Student: The target is a DUF86 domain-containing protein from Actinomycetes: MSRSVRDRLRDIQTAIGKVYEYRRSLVGPHADMALSAVLREIGVIGEAVNSLPEWATTQRSEIPWRQIAAMRNFLVHEYFNIDASVVEDVIVNDLDPLAVAVEAILANVGDSADPPDI

The starting binder is a nanobody, numbered sequentially along its chain: QVQLQESGGGLVQAGGSLRLSCAASGSILSDDFMGWYRQAPGKQREFVAISLARSLPAAGSVKGRFTISRDNAKNTVYLQMNSLEPEDTAVYYCNVFIGNKHYWGQGTQVTVSA

Structure prediction before any mutation:
Amino acid sequence: MSRSVRDRLRDIQTAIGKVYEYRRSLVGPHADMALSAVLREIGVIGEAVNSLPEWATTQRSEIPWRQIAAMRNFLVHEYFNIDASVVEDVIVNDLDPLAVAVEAILANVGDSADPPDI
Amino acid sequence: QVQLQESGGGLVQAGGSLRLSCAASGSILSDDFMGWYRQAPGKQREFVAISLARSLPAAGSVKGRFTISRDNAKNTVYLQMNSLEPEDTAVYYCNVFIGNKHYWGQGTQVTVSA
């Protein structure tokens, strides 16, 4: 089953929502499990961003799309060196703006005819 | 091809400060990951800090004491090291992470005396 750009954008929204849910456990007795869960969802976000066509991402060029897509590779590669404060900073400073941008792109995709034939 | 040149290391007393610089040349984009790692004698190389479109917080062991910054016009990344401790003694390596591959400089020695 093929997946539309709209579906990919909603996948990003869903994964960010899960990051917010797991975030509250990044301190305390379950921190290691929460960190692993957040990193998994950042991976989902990165894969979905990678699947977005250029016409979608250029609508919000202020977002560092390429770095967000590569973020999972970096964090997974450095998993044993990354602590909760780095992950929290990524959430606040990269994922929050991404959520806003994805919502805006979704509004444009939903309001227009099919994307340009490419 | 990426080439990295570190500078700014040296000998400093505990409580002192140093600023490391790393100039990159070659095929580097402004949004490629640039950062710093260190390797103390007898230890594995460890992550210190990384910069992408923005700088991330430094690793927990040096958080609040070390700050990374980047000048994309010069393809240069900096590590400001404050409140240095003898445990910070290490060779500090500049790093670029592109396509799941690390590129390393030759390293600069930082020695913190008690």
């Amino acid at each position: 089953m093929s997946r539309s750009v709209r579906d990919r954008l909603r996948d990003i929204q869903t994964a960010i929502g899960k990051v917010y849910e797991y975030r509250r456990s990044l301190v305390g007795p379950h921190a290691d499990m929460a960190l692993s869960a957040v990193l998994r969802e950042i991976g989902v976000i990165g894969e979905a961003v990678n699947s977005l066509p250029e016409w979608a991402t250029t609508q919000r060029s202020e977002i560092p799309w390429r770095q967000i897509a590569a973020m999972r590779n970096f964090l997974v590669h450095e998993y044993f060196n990354i602590d909760a404060s780095v992950v929290e900073d990524v959430i606040v400073n990269d994922l929050d703006p991404l959520a806003v941008a994805v919502e805006a792109i979704l509004a444009n995709v939903g309001d227009s005819a099919d994307p340009p034939d490419i | 091809q990426v080439q990295l040149q570190e500078s700014g290391g040296g000998l400093v007393q505990a409580g002192g400060s140093l600023r490391l610089s790393c100039a990159a040349s070659g095929s580097i984009l402004s949004d490629d990951f640039m950062g710093w790692y260190r390797q103390a004698p007898g230890k594995q190389r460890e992550f210190v800090a990384i910069s992408l479109a923005r700088s991330l917080p430094a690793a927990g062991s040096v958080k609040g004491r070390f700050t990374i910054s980047r000048d994309n016009a010069k393809n240069t990344v900096y590590l400001q090291m404050n409140s240095l401790e003898p445990e910070d003694t290490a060779v500090y390596y500049c790093n670029v992470f592109i396509g799941n591959k690390h590129y390393w400089g030759q390293g600069t020695q930082v020695t913190v005396s008690a």

Where is the site?

Tutor: It covers helical target residues from R66 to E78 and N81 to P97, plus loop residues E62 to P64 and D83. All structures and outcomes here are computed, not measured. Each design modifies the incumbent, the best binder so far, and is judged against it. Substituted positions are the binder's; the residues they touch are the target's.

Student: What about L to G at position 56, in CDR2?

Tutor: The start has no reliable pose, so L56 has no known partners. Glycine is predicted to improve binding greatly, and this becomes the incumbent. G56 makes no stable contact, so any explanation is indirect: perhaps leucine hinders the loop's fit.

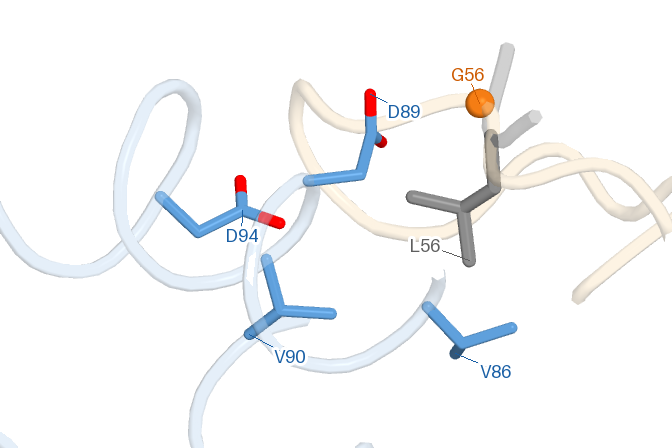
Position 56, L to G, near target V86, D89, V90 and D94, with the old side chain gray, the new orange and the target blue. These views use one predicted model apiece and draw its polar contacts as dashes; the discussion ignores those that don't recur across predictions.

Student: And S to V at position 55?

Tutor: S55 rests against N93 and hydrogen-bonds to D94. The substitution is predicted to impair binding. Valine holds no lasting contact, probably because it has no hydroxyl to offer the carboxylate.

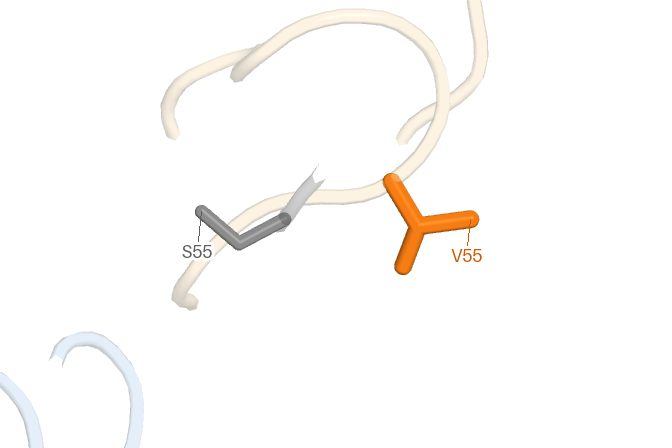
Position 55, S to V, with the old binder overlaid on the new pose and no target residue close enough to draw.

Student: L to I at position 29, with L to N at 52?

Tutor: L29, in CDR1, grazes R66, while L52, in CDR2, sits against M71. Together they are predicted to impair binding severely, leaving no reliable pose. A polar amide may suit methionine poorly, but either substitution could be responsible.

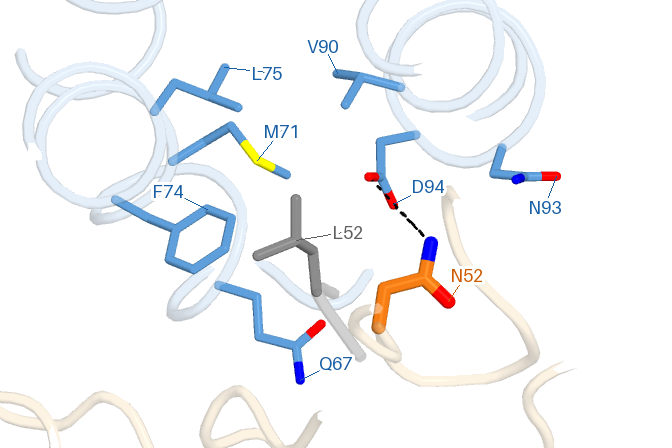
Position 52, L to N, near target Q67, M71, F74 and L75.

Student: D to L at position 31?

Tutor: D31 lies against R66 and Q67, forming a salt bridge with R66. Predicted binding is essentially unchanged, so the incumbent stays. L31 hydrogen-bonds to R66 through its backbone, and new contacts from binder D32 and H102 may offset the lost bridge.

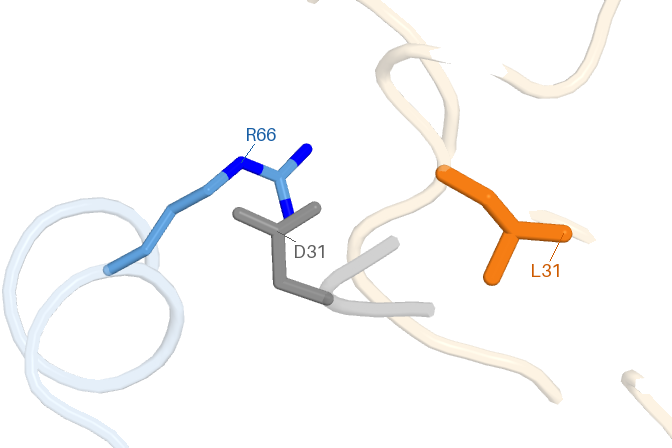
Position 31, D to L, near target R66, with the old binder overlaid on the new pose.

Student: R to L at position 54?

Tutor: R54 touches E62 and P64 and hydrogen-bonds to the E62 backbone. Leucine is predicted to improve binding greatly and is carried forward. It lies against P64 and P97, its backbone bonds to D94, and binder A53 gains I68. Two proline rings plausibly favor a nonpolar partner of this size.

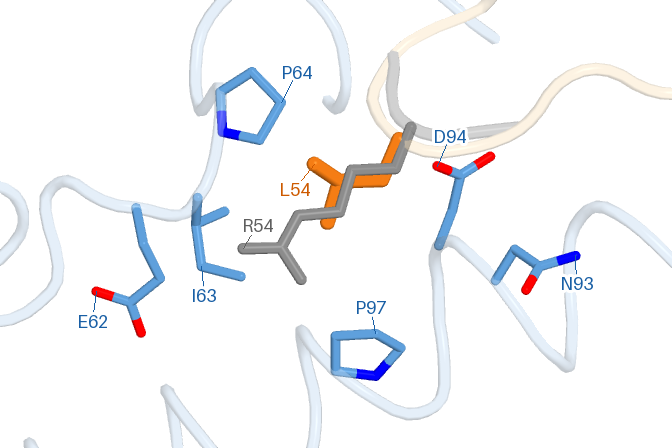
Position 54, R to L, near target E62, P64, D94 and P97.

Student: F to Y at position 33?

Tutor: F33, in CDR1, nestles against Q67, A70, M71 and F74. Adding the hydroxyl is predicted to impair binding sharply. Tyrosine bonds to the Q67 backbone but loses A70, suggesting that the new bond comes at the cost of the ring's fit.

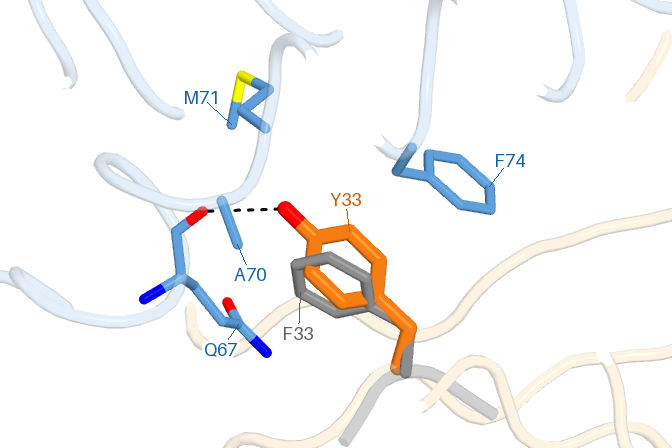
Position 33, F to Y, near target Q67, A70, M71 and F74.

Student: P to V at position 57, with H to Q at 102?

Tutor: P57 contacts V86 and D89; H102, in CDR3, hydrogen-bonds to H77 and E78. The pair is predicted to impair binding badly. Valine keeps proline's partners, while glutamine touches H77 but bonds only to E78. Losing either ring might matter, and their effects cannot be separated.

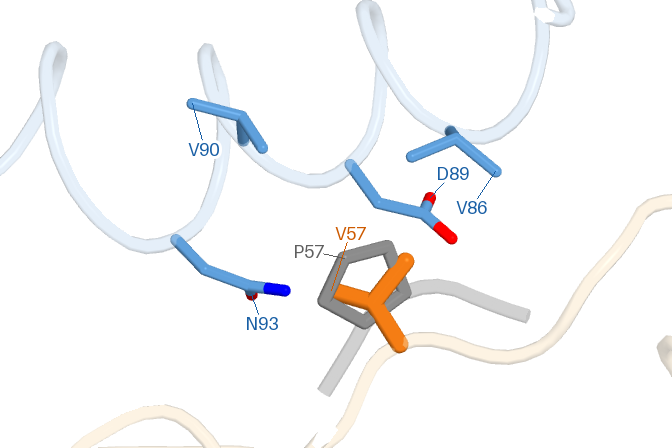
Position 57, P to V, near target V86, D89, V90 and N93.

Student: A to P at position 53?

Tutor: A53 tucks against Q67 and I68. Proline is predicted to impair binding greatly. It trades I68 for P64, while binder L52 loses M71 and F74 and binder S55 loses its backbone bond to D94. The constrained backbone probably displaces its neighbors.

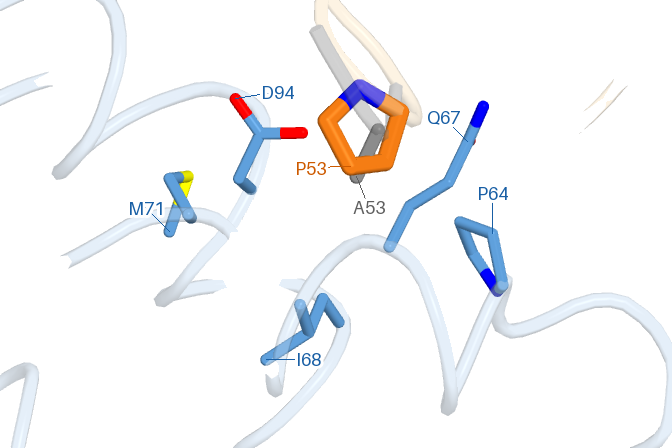
Position 53, A to P, near target P64, Q67 and I68.

Student: P to H at position 57?

Tutor: Proline starts against V86 and D89. Histidine is predicted to impair binding heavily. It touches D89, V90 and N93 but leaves V86, and binder L52 loses F74. Proline's rigidity may help hold CDR2 in shape.

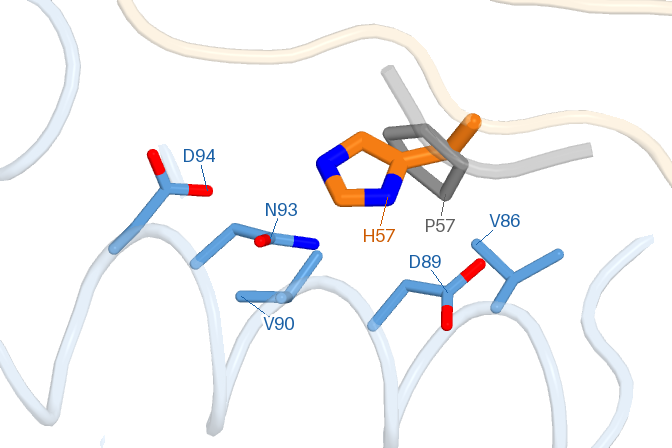
Position 57, P to H, near target V86, D89, V90 and N93.

Student: A to T at position 58?

Tutor: A58 only brushes S85, V86 and D89. Threonine is predicted to impair binding. Its backbone bonds to D89, but binder L52 loses F74 and CDR1 rearranges against Q67, so the added bulk may shift the pose.

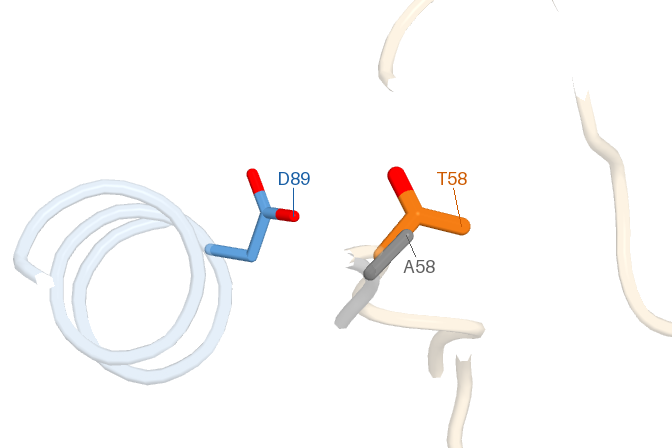
Position 58, A to T, near target D89.

Student: L to V at position 54, with P to T at 57?

Tutor: L54 spans P64 and P97, with a backbone bond to D94; P57 meets V86 and D89. This design is predicted to impair binding severely. Valine retains only P64, and threonine bonds to D89 but loses V86. Shorter reach and a looser loop could both contribute.

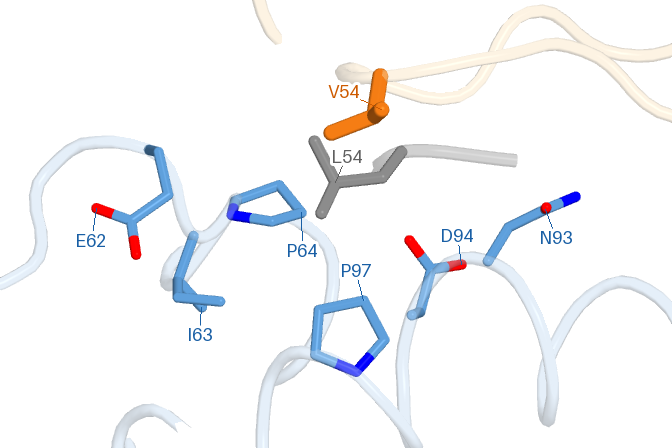
Position 54, L to V, near target P64, D94 and P97.

Student: D to G at position 31, with S to G at 55?

Tutor: D31 leans on R66 and Q67, and S55 bonds to D94 through side chain and backbone. The two glycines are predicted to impair binding greatly. G31 merely skims its old partners, and G55 skims N93. I suspect the lost D94 bonds, since position 31 tolerates leucine, but neither substitution is isolated.

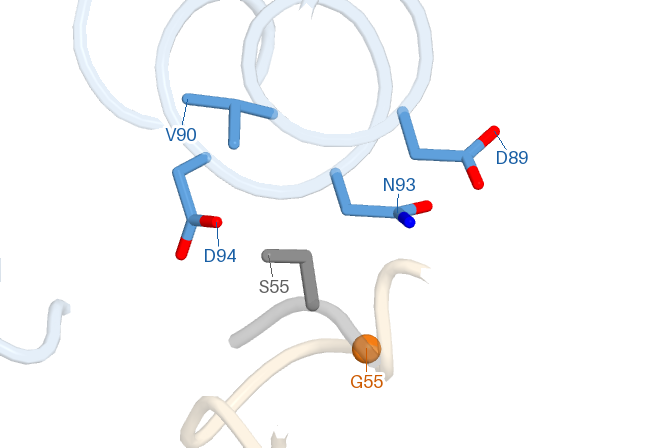
Position 55, S to G, near target D89, N93 and D94.

Student: F to M at position 33, with F to S at 97?

Tutor: F33 covers Q67, A70, M71 and F74; F97, in CDR3, covers N73, F74 and H77. Replacing both is predicted to impair binding drastically, and no dependable pose remains. The rings probably bury this helix face together, though their separate shares are unknown.

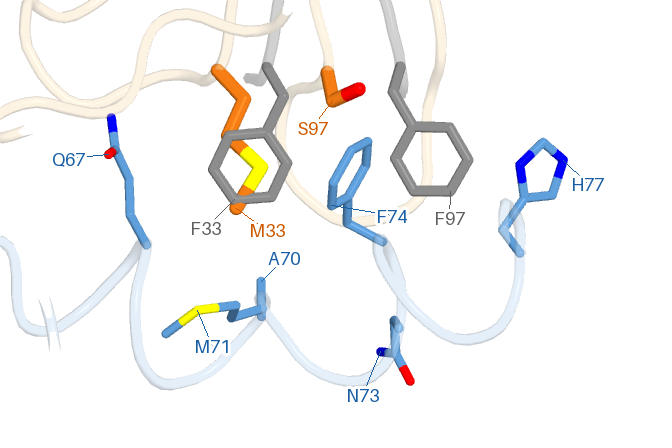
Positions 33, F to M, and 97, F to S, near target A70, M71, N73, F74 and H77.

Student: F to Y at position 33, with L to F at 54?

Tutor: F33 has those same four partners, and L54 has P64, P97 and D94. The combination is predicted to impair binding sharply. Y33 bonds to the Q67 backbone but loses A70 and M71; F54 keeps both prolines without the D94 bond. Tyrosine alone is already costly, so F54's effect is unclear.

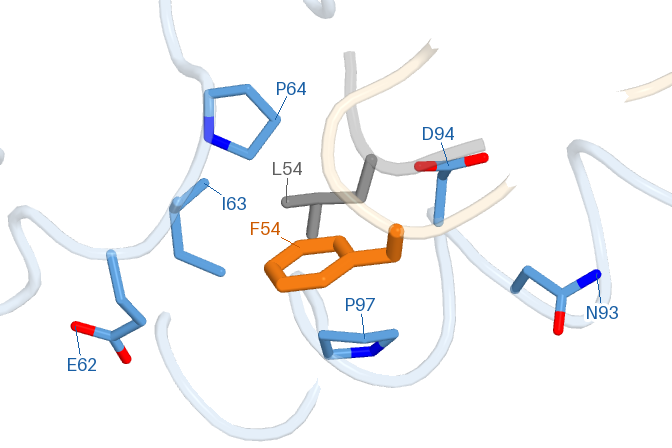
Position 54, L to F, near target P64, D94 and P97.

Student: L to I at position 52?

Tutor: L52 presses against M71 and F74. Its isomer is predicted to impair binding. I52 keeps M71 but exchanges F74 for P64 and D94, and binder A53 loses Q67 and I68. Shape seems to count here as well as hydrophobicity.

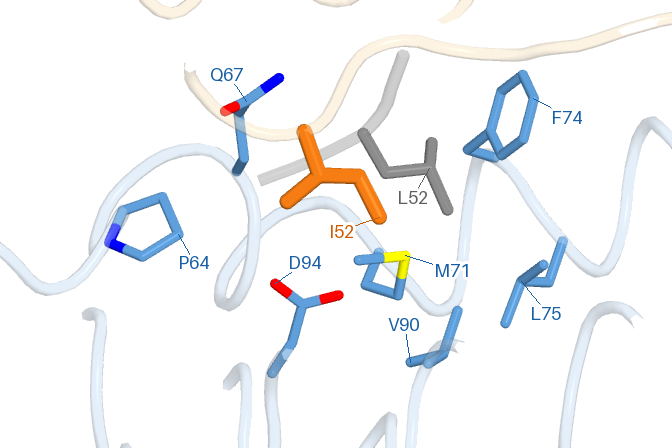
Position 52, L to I, near target P64, M71, F74 and D94.

Student: D to N at position 31, with L to Q at 52?

Tutor: D31 adjoins R66 and Q67, while L52 adjoins M71 and F74. The two amides are predicted to impair binding greatly, with no trustworthy pose. This echoes the design containing N52 and suggests the patch disfavors polar groups, though both designs carry another substitution.

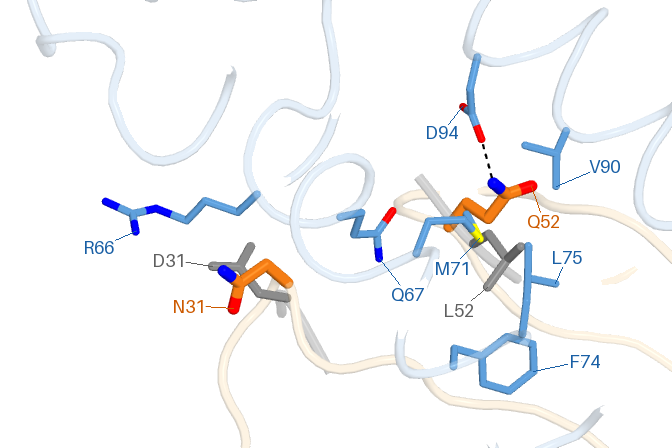
Positions 52, L to Q, and 31, D to N, near target R66, Q67, M71 and F74.

Student: G to E at position 56, with H to F at 102?

Tutor: G56 grazes D89, and H102 hydrogen-bonds to H77 and E78. This pair is predicted to improve binding and becomes the incumbent. E56 still only grazes D89, while F102 lies against F74, H77 and E78. Binder F47 gains F74 as binder F33 loses it, and binder K63 forms a salt bridge with D89. Aromatic packing may help, but neither substitution can claim the credit alone.

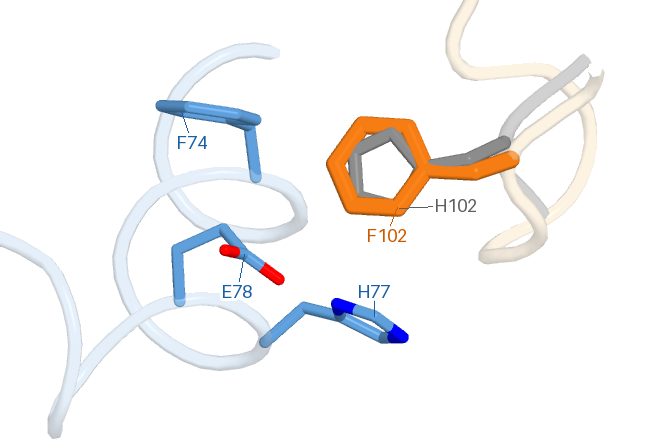
Position 102, H to F, near target F74, H77 and E78.

Student: F to V at position 33?

Tutor: F33 now touches Q67, A70 and M71. Valine is predicted to impair binding severely. It reaches A70 and F74 but loses Q67 and M71, and binder S30 loses its bond to Q67. It is probably too small to replace the ring.

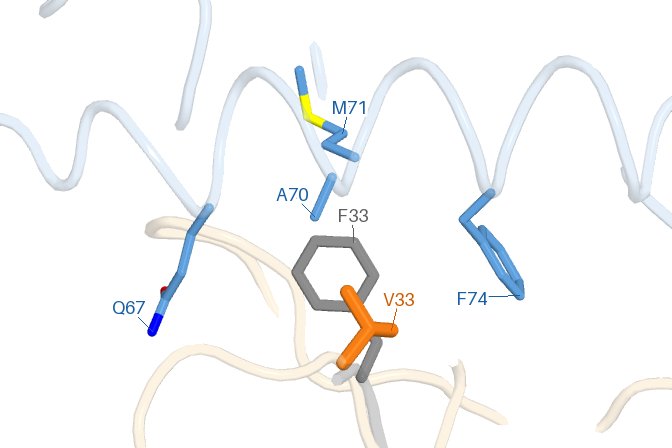
Position 33, F to V, near target Q67, A70, M71 and F74.

Student: Which design is best overall?

Tutor: The one carrying L54, E56 and F102, which has a confident modelled interface and is predicted to improve binding greatly over the start: QVQLQESGGGLVQAGGSLRLSCAASGSILSDDFMGWYRQAPGKQREFVAISLALSEPAAGSVKGRFTISRDNAKNTVYLQMNSLEPEDTAVYYCNVFIGNKFYWGQGTQVTVSA

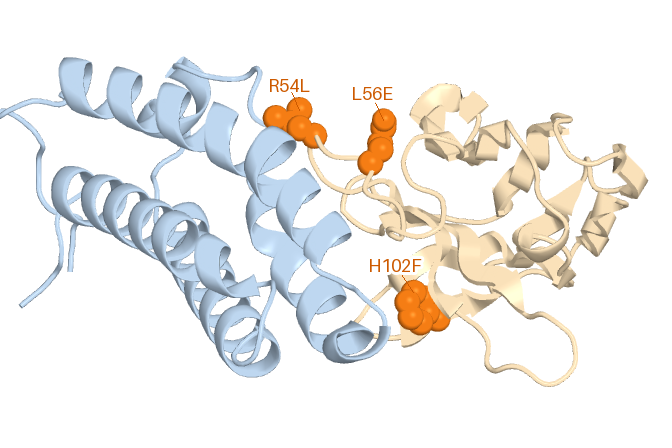
The final complex, with the target pale blue, the binder pale orange and side chains differing from the start as orange spheres.

Student: What does this target want from a binder?

Tutor: The predictions favor well-fitted nonpolar side chains over target A70, M71 and F74: phenylalanine at binder position 33 and leucine at 52, with F97 and F102 alongside, though those two are only changed in pairs. Framework F47 adds packing, and framework Y37 bonds to target E78.

In CDR2, they favor small A53, leucine at 54 against the target's prolines, serine at 55 bonding to target D94, proline at 57 and small A58. Position 56 accepts glycine or, alongside F102, glutamate, and the salt bridge from 31 appears replaceable.

They argue against tyrosine or valine at 33, proline at 53, leucine at 56, and isoleucine or probably polar residues at 52. A new hydrogen bond here often fails to make up for disturbed packing.